The target is the ribonuclease P protein component from Helicobacter.

Target sequence: MKLDSLKTKLEFDFVYKNAKKFFYKHFILYALRISHHQPPHFRDKKILQSIQSRKAAIYLGFSISRKIGKANKRNLLKRRIKAIVYENSAHYEGLIFIFVAKDGATSLAFPMLKRDVLSAFTRAYDMLCFPSQKSSLKKRYECY

Starting sequence of the 70-residue minibinder: MRFKSEKQANIFFVLVFDKFLKENGIDLSFEEKQRLFDRYFEEFKEKGYARPGASYSEEEVLEFLKELYQ

All structures and binding effects described here were computed, and none was measured in a laboratory.

The first step, V14W in the binder's first helix, greatly weakened predicted binding. V14 had rested against F23, I28 and Y30 on the target's strands, whereas the tryptophan variant could not be placed reliably on the target. A small, branched side chain suited this hydrophobic patch, and the much larger indole ring probably had no room there. The starting sequence remained the working design.

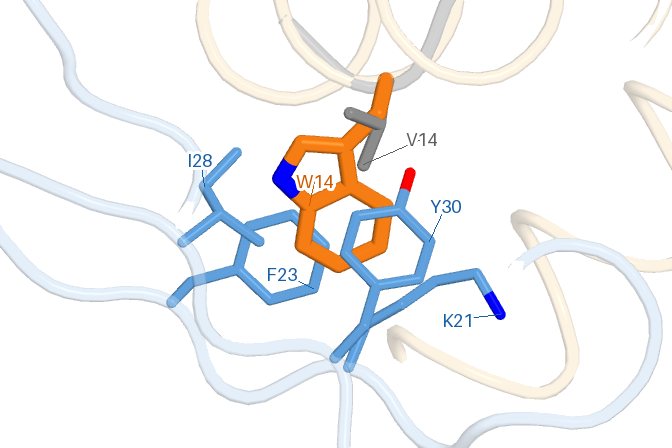
V14W overlaid on the earlier pose near target K21, F23, I28 and Y30, with the old side chain gray, the new one orange and target residues blue. Only one of the repeated predictions is pictured each time, with dashes for its possible hydrogen bonds; the text counts only contacts that most of the models share.

With I11V, also in the first helix, the binder was predicted to bind about equally well. I11 had leaned on the target's Y16. Valine kept that contact and also touched target S63 and V100. It is a carbon smaller but still branched and nonpolar, so it could plausibly do the same job. The added contacts brought no clear gain, and I11 stayed.

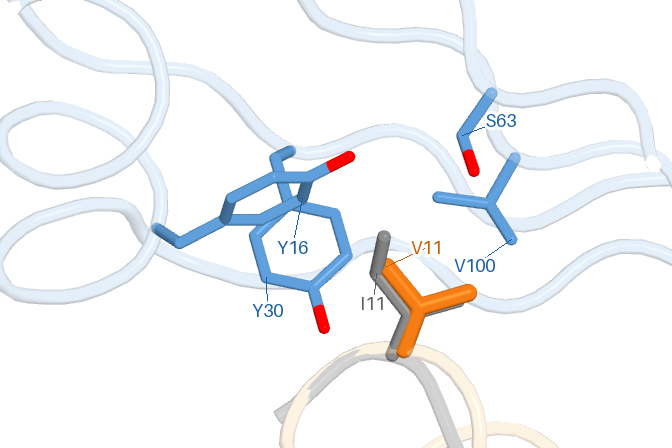
I11V beside target Y16, Y30, S63 and V100.

In the modelled complex, the I11F variant bound far less favorably than the working design. Where isoleucine had met the target's Y16, phenylalanine left the binder without a dependable binding mode. All the residues tried here so far were hydrophobic, so the likely problem was shape: a broad, rigid ring may not fit where a compact, branched side chain does.

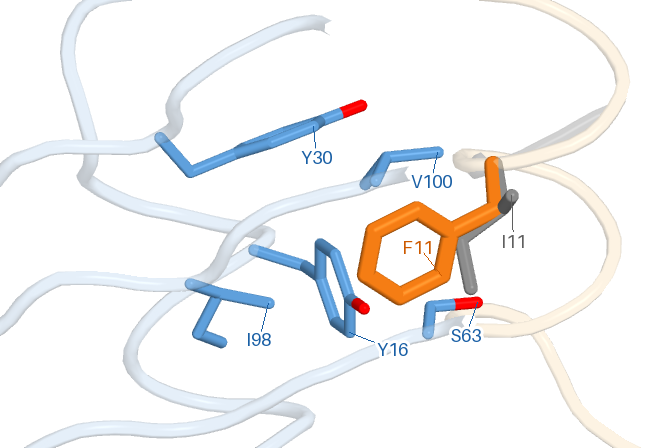
I11F overlaid on the earlier pose, with target Y16, Y30, S63, I98 and V100.

F17Y left the expected binding essentially untouched. Both the old and the new ring lay against the target's F23 from the binder's first helix. Tyrosine preserves the aromatic surface of phenylalanine, and its hydroxyl found no partner on the target, which may be why it made little difference. The working design kept F17.

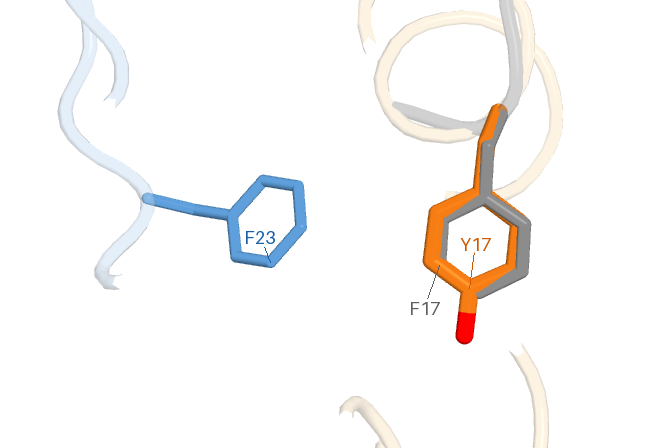
F17Y next to target F23.

What L15F produced was much weaker predicted binding. L15, in the first helix, had been in contact with the target's V100, but no trustworthy arrangement of the complex emerged with phenylalanine. The ring may have been too bulky for the space beside the target, or it may have disturbed the binder's own packing. L15 was retained.

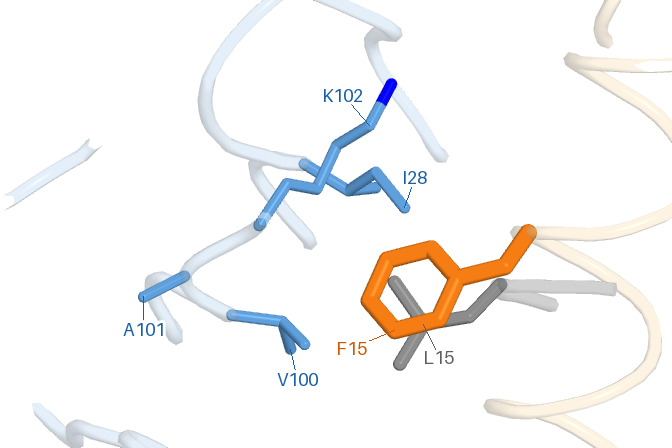
L15F with target I28, V100, A101 and K102.

D18Q sharply weakened the computed binding. From the first helix, D18 had nestled against target F23 and I28 while forming a salt bridge with K102 in a target loop. The glutamine variant's position on the target was uncertain. Glutamine can form hydrogen bonds, but it is neutral and longer than aspartate, so the loss of charge, a poorer fit or both could have been responsible. The mutation was dropped.

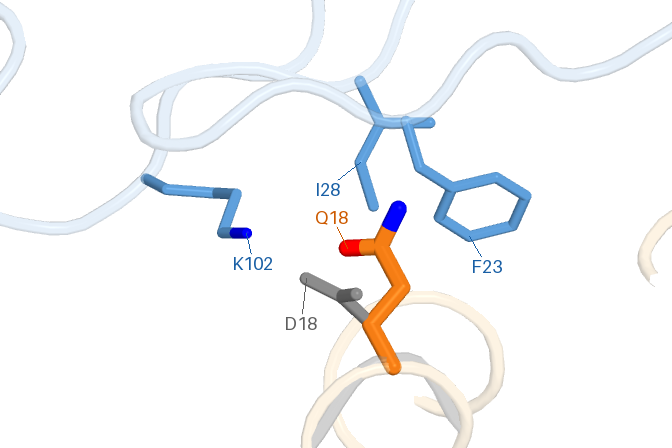
D18Q overlaid on the earlier pose, with target F23, I28 and K102.

When F37L was made in the second helix, the binder was predicted to bind far worse. Leucine still touched the target's K21, as phenylalanine had. Elsewhere, binder L15 gained contact with target I28, and binder F17 lost contact with target F23. A flat ring may cover the hydrocarbon stem of a lysine better than leucine can, and the changes in the first helix suggested a shift in how the binder sat. F37 stayed.

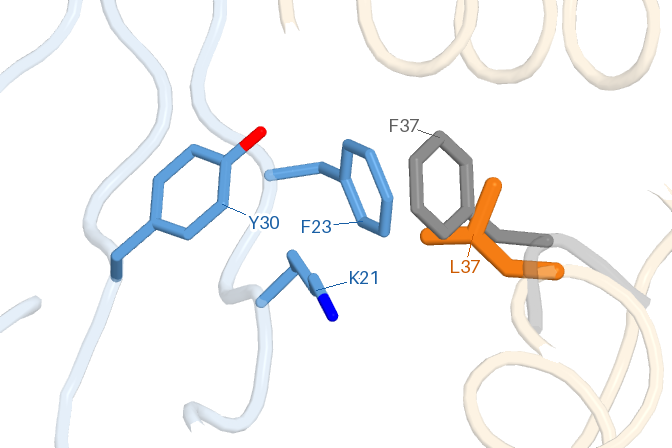
F37L with target K21, F23 and Y30.

The Q34N variant, also altered in the second helix, bound more favorably than the working design in the calculations. Q34 had lain against the target's K20 and hydrogen-bonded to the backbone of K21. Asparagine preserved those interactions and also settled against K21 itself. Carrying the same amide on a shorter arm probably allowed a closer fit to this strand, with less flexibility to give up on binding. Q34N entered the working design.

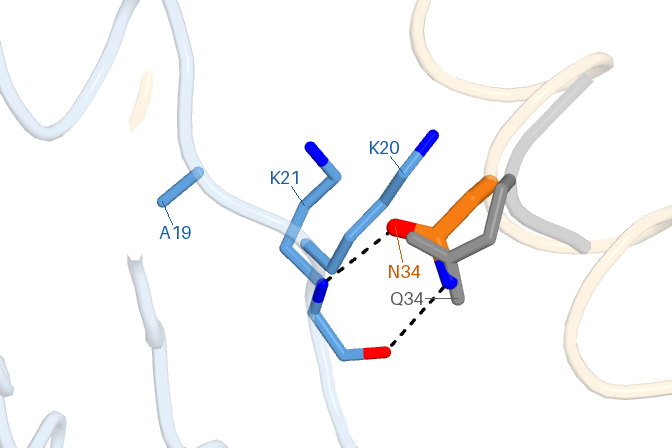
Q34N with target A19, K20 and K21.

With N34W, predicted binding was severely compromised. N34 had fitted against target K20 and K21 and bonded to the K21 backbone, while the tryptophan variant had no convincing placement. Tryptophan removes the amide and adds considerable bulk. Together with the previous step, this suggested a tight site suited to a short polar side chain, and N34 was kept.

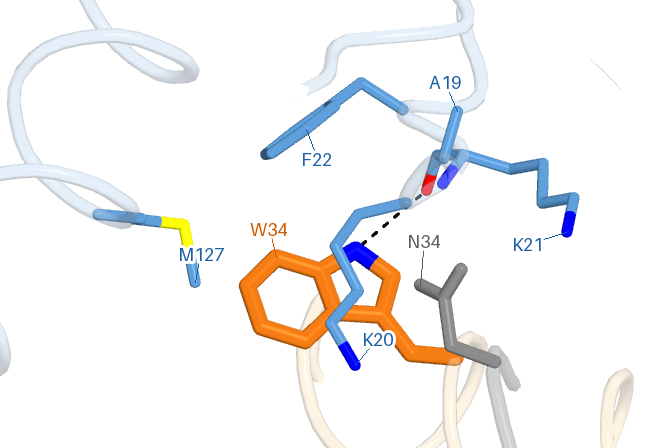
N34W with target A19, K20, K21, F22 and M127.

Y69F, in the third helix, produced essentially unaltered binding in the model. Neither tyrosine nor phenylalanine made lasting contact with the target, so removing the hydroxyl had no interface interaction to disrupt. Elsewhere, binder K22 came near the like-charged target K102, as it had in the starting design, with no evident net cost. The mutation was not carried forward.

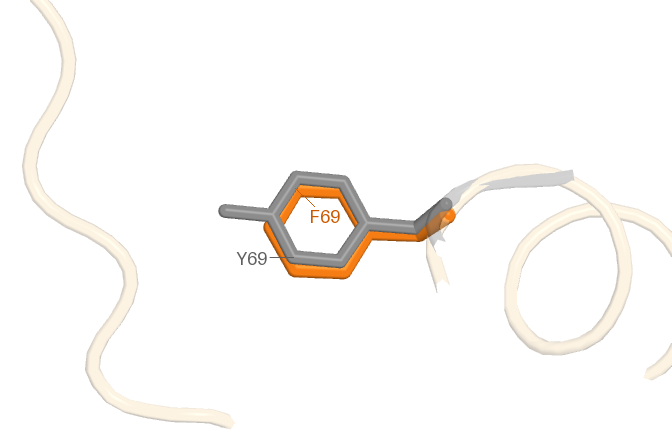
Y69F, with no target residue close enough to be drawn.

F37Y weakened predicted binding. Tyrosine lay against the target's K21 just as phenylalanine had, but binder D18 lost its contact with target I28. The hydroxyl gained no hydrogen bond to the target and may have nudged the binder out of position, although the contacts did not settle the cause. Since leucine had also fared poorly, the site seemed to favor a plain aromatic ring, and F37 remained.

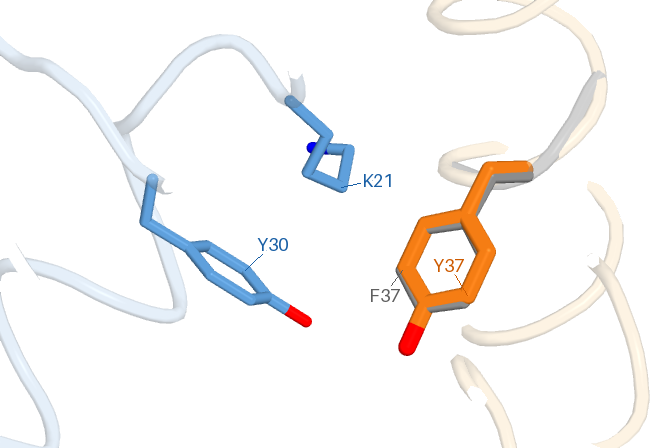
F37Y with target K21 and Y30.

Given I11N, the binder was expected to bind worse. Asparagine gave up isoleucine's contact with target Y16 and formed a hydrogen bond to target S63 instead. Binder L15 picked up contact with target K102, binder K22 approached that same positive charge, and binder D18 lost touch with target I28. A polar group must shed water to enter an interface, and the new bond apparently did not repay that cost and the lost hydrophobic contact. The working design was unchanged.

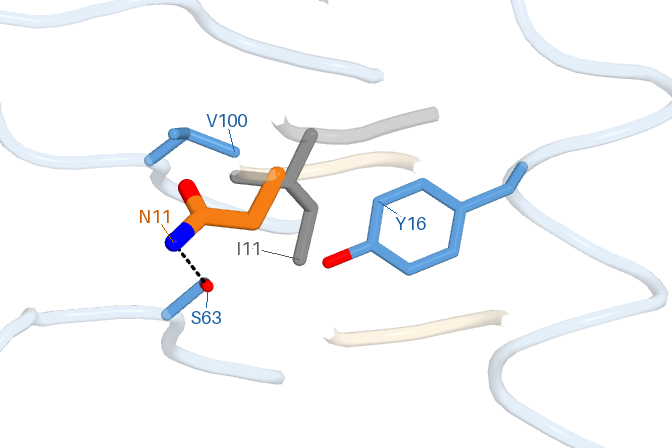
I11N with target Y16, S63 and V100.

In the computed complex, the F30L variant bound less favorably than the working design. From the second helix, F30 had spanned the target's K20, F22 and M127. Leucine kept F22 and M127 but exchanged K20 for F23. The broader ring probably filled this surface better, meeting aromatic and methionine side chains while still reaching the lysine. F30 was retained.

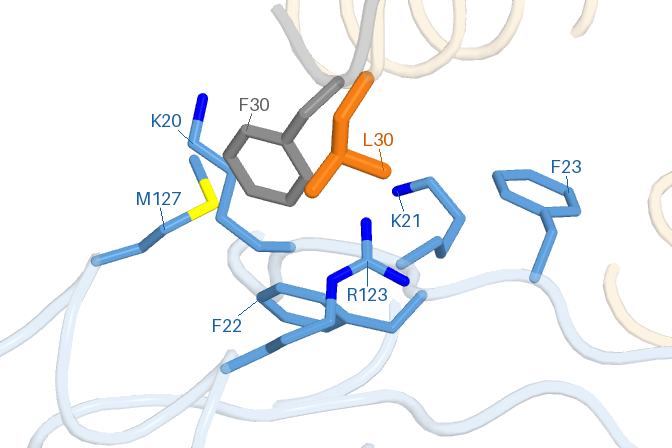
F30L with target K20, K21, F22, F23, R123 and M127.

K7S, in the first helix, improved the predicted binding. K7 had rested on the target's F12 and Y16. Serine let go of F12, stayed against Y16 and formed a hydrogen bond with target D13. The lysine had made no salt bridge with that aspartate, so a short hydroxyl seemed better placed to engage it. Removing a positive charge may also have helped against this lysine-rich target. K7S joined Q34N in the working design.

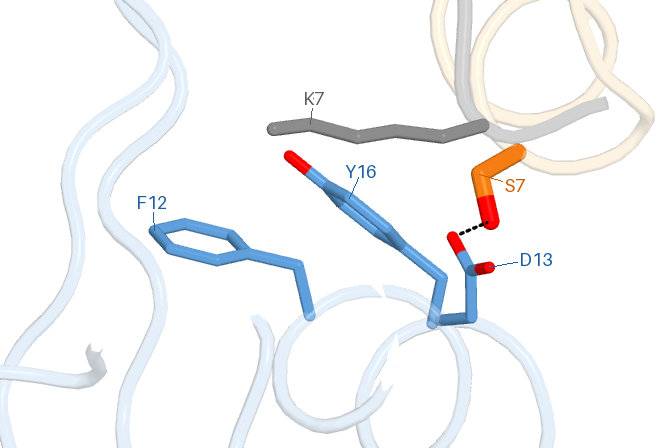
K7S with target F12, D13 and Y16.

The result of L15S was much weaker modelled binding. In the current working design, L15 only grazed target I28, V100, A101 and K102. Serine made no persistent contact, and binder D18 again lost target I28. Such light contacts hardly explained so large a drop. Given that phenylalanine had also been poorly tolerated, a medium-sized hydrophobic residue may be needed to support the binder's fold or hold this helix in place. L15 stayed.

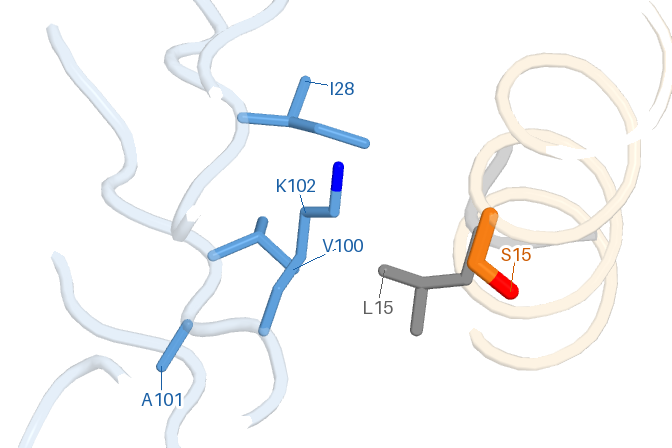
L15S with target I28, V100, A101 and K102.

I11N, now made in the design carrying S7, weakened predicted binding again. Asparagine once more traded target Y16 for a hydrogen bond to target S63, and binder D18 lost target I28. Binder S7 gained a hydrogen bond to the target's D13 backbone, binder N34 gained one to target K21, and binder N10 came against target Y16. These additions did not compensate, reinforcing the inference that position 11 suits a compact nonpolar side chain. I11 was kept.

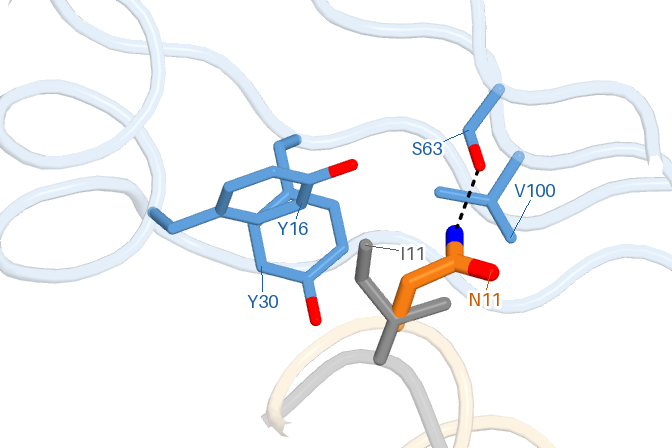
I11N with target Y16, Y30, S63 and V100.

With N10E in the first helix, the binder was predicted to bind worse. N10 had hydrogen-bonded to the target's Y30. Glutamate retained a hydrogen bond there and also pressed against target Y16 and Y30, while binder D18 lost target I28. Placing a charge against aromatic rings without a salt bridge may have been costly, or the longer side chain may have displaced the helix. The mutation was not adopted.

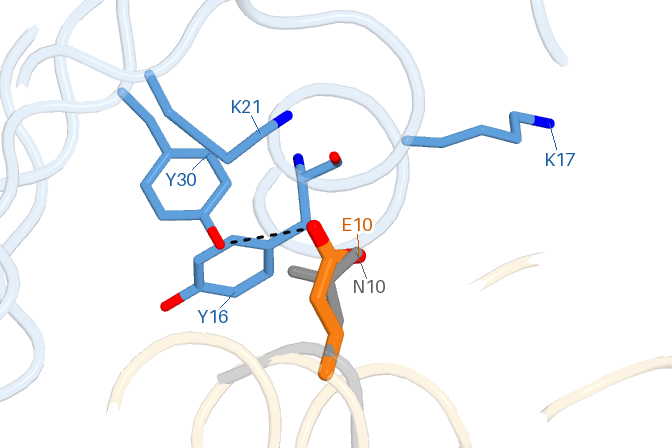
N10E with target Y16, K17, K21 and Y30.

The best design overall carried K7S and Q34N. It was predicted to bind far better than the starting design, and its interface was modelled with confidence.

Final sequence: MRFKSESQANIFFVLVFDKFLKENGIDLSFEEKNRLFDRYFEEFKEKGYARPGASYSEEEVLEFLKELYQ

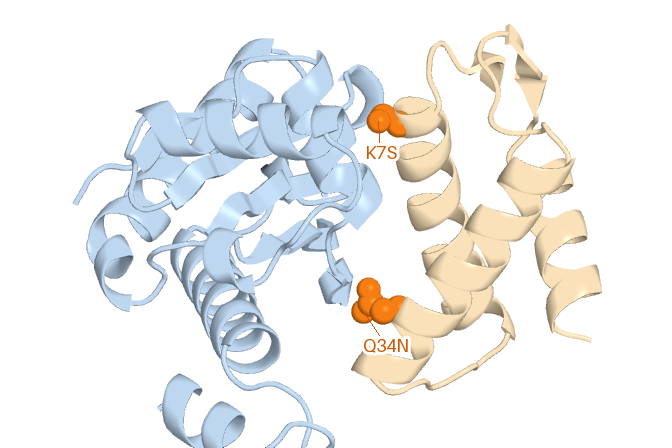
The whole final complex, with the target pale blue, the binder pale orange and the side chains that differ from the start as orange spheres.

For this target, the predictions favored a close fit by the binder's first two helices. In the first, they favored compact hydrophobic residues: V14 against target F23, I28 and Y30, isoleucine or valine at 11 against target Y16, and leucine at 15 despite its light contact. Position 17 accepted phenylalanine or tyrosine against target F23. Short polar residues completed this helix's contacts, with S7 bonding to target D13, N10 to target Y30, and the acidic D18 pairing with target K102.

In the second helix, the predictions favored F30 against target K20, F22 and M127, F37 against target K21, and the short amide of N34 at the K21 backbone. Binder K33 touched target F23 and binder D38 formed a salt bridge with target K21, though neither was tested by mutation.

The predictions argued against large rings at binder positions 11, 14, 15 and 34, polar replacements at 11 and 15, leucine at 30 or 37, tyrosine at 37, glutamine at 18 and glutamate at 10. Several disfavored variants also lost the contact between binder D18 and target I28, making it a useful warning sign though not a proven cause. Extra contacts alone did not ensure better predicted binding, and both gains came from shorter polar side chains that hydrogen-bonded to the target.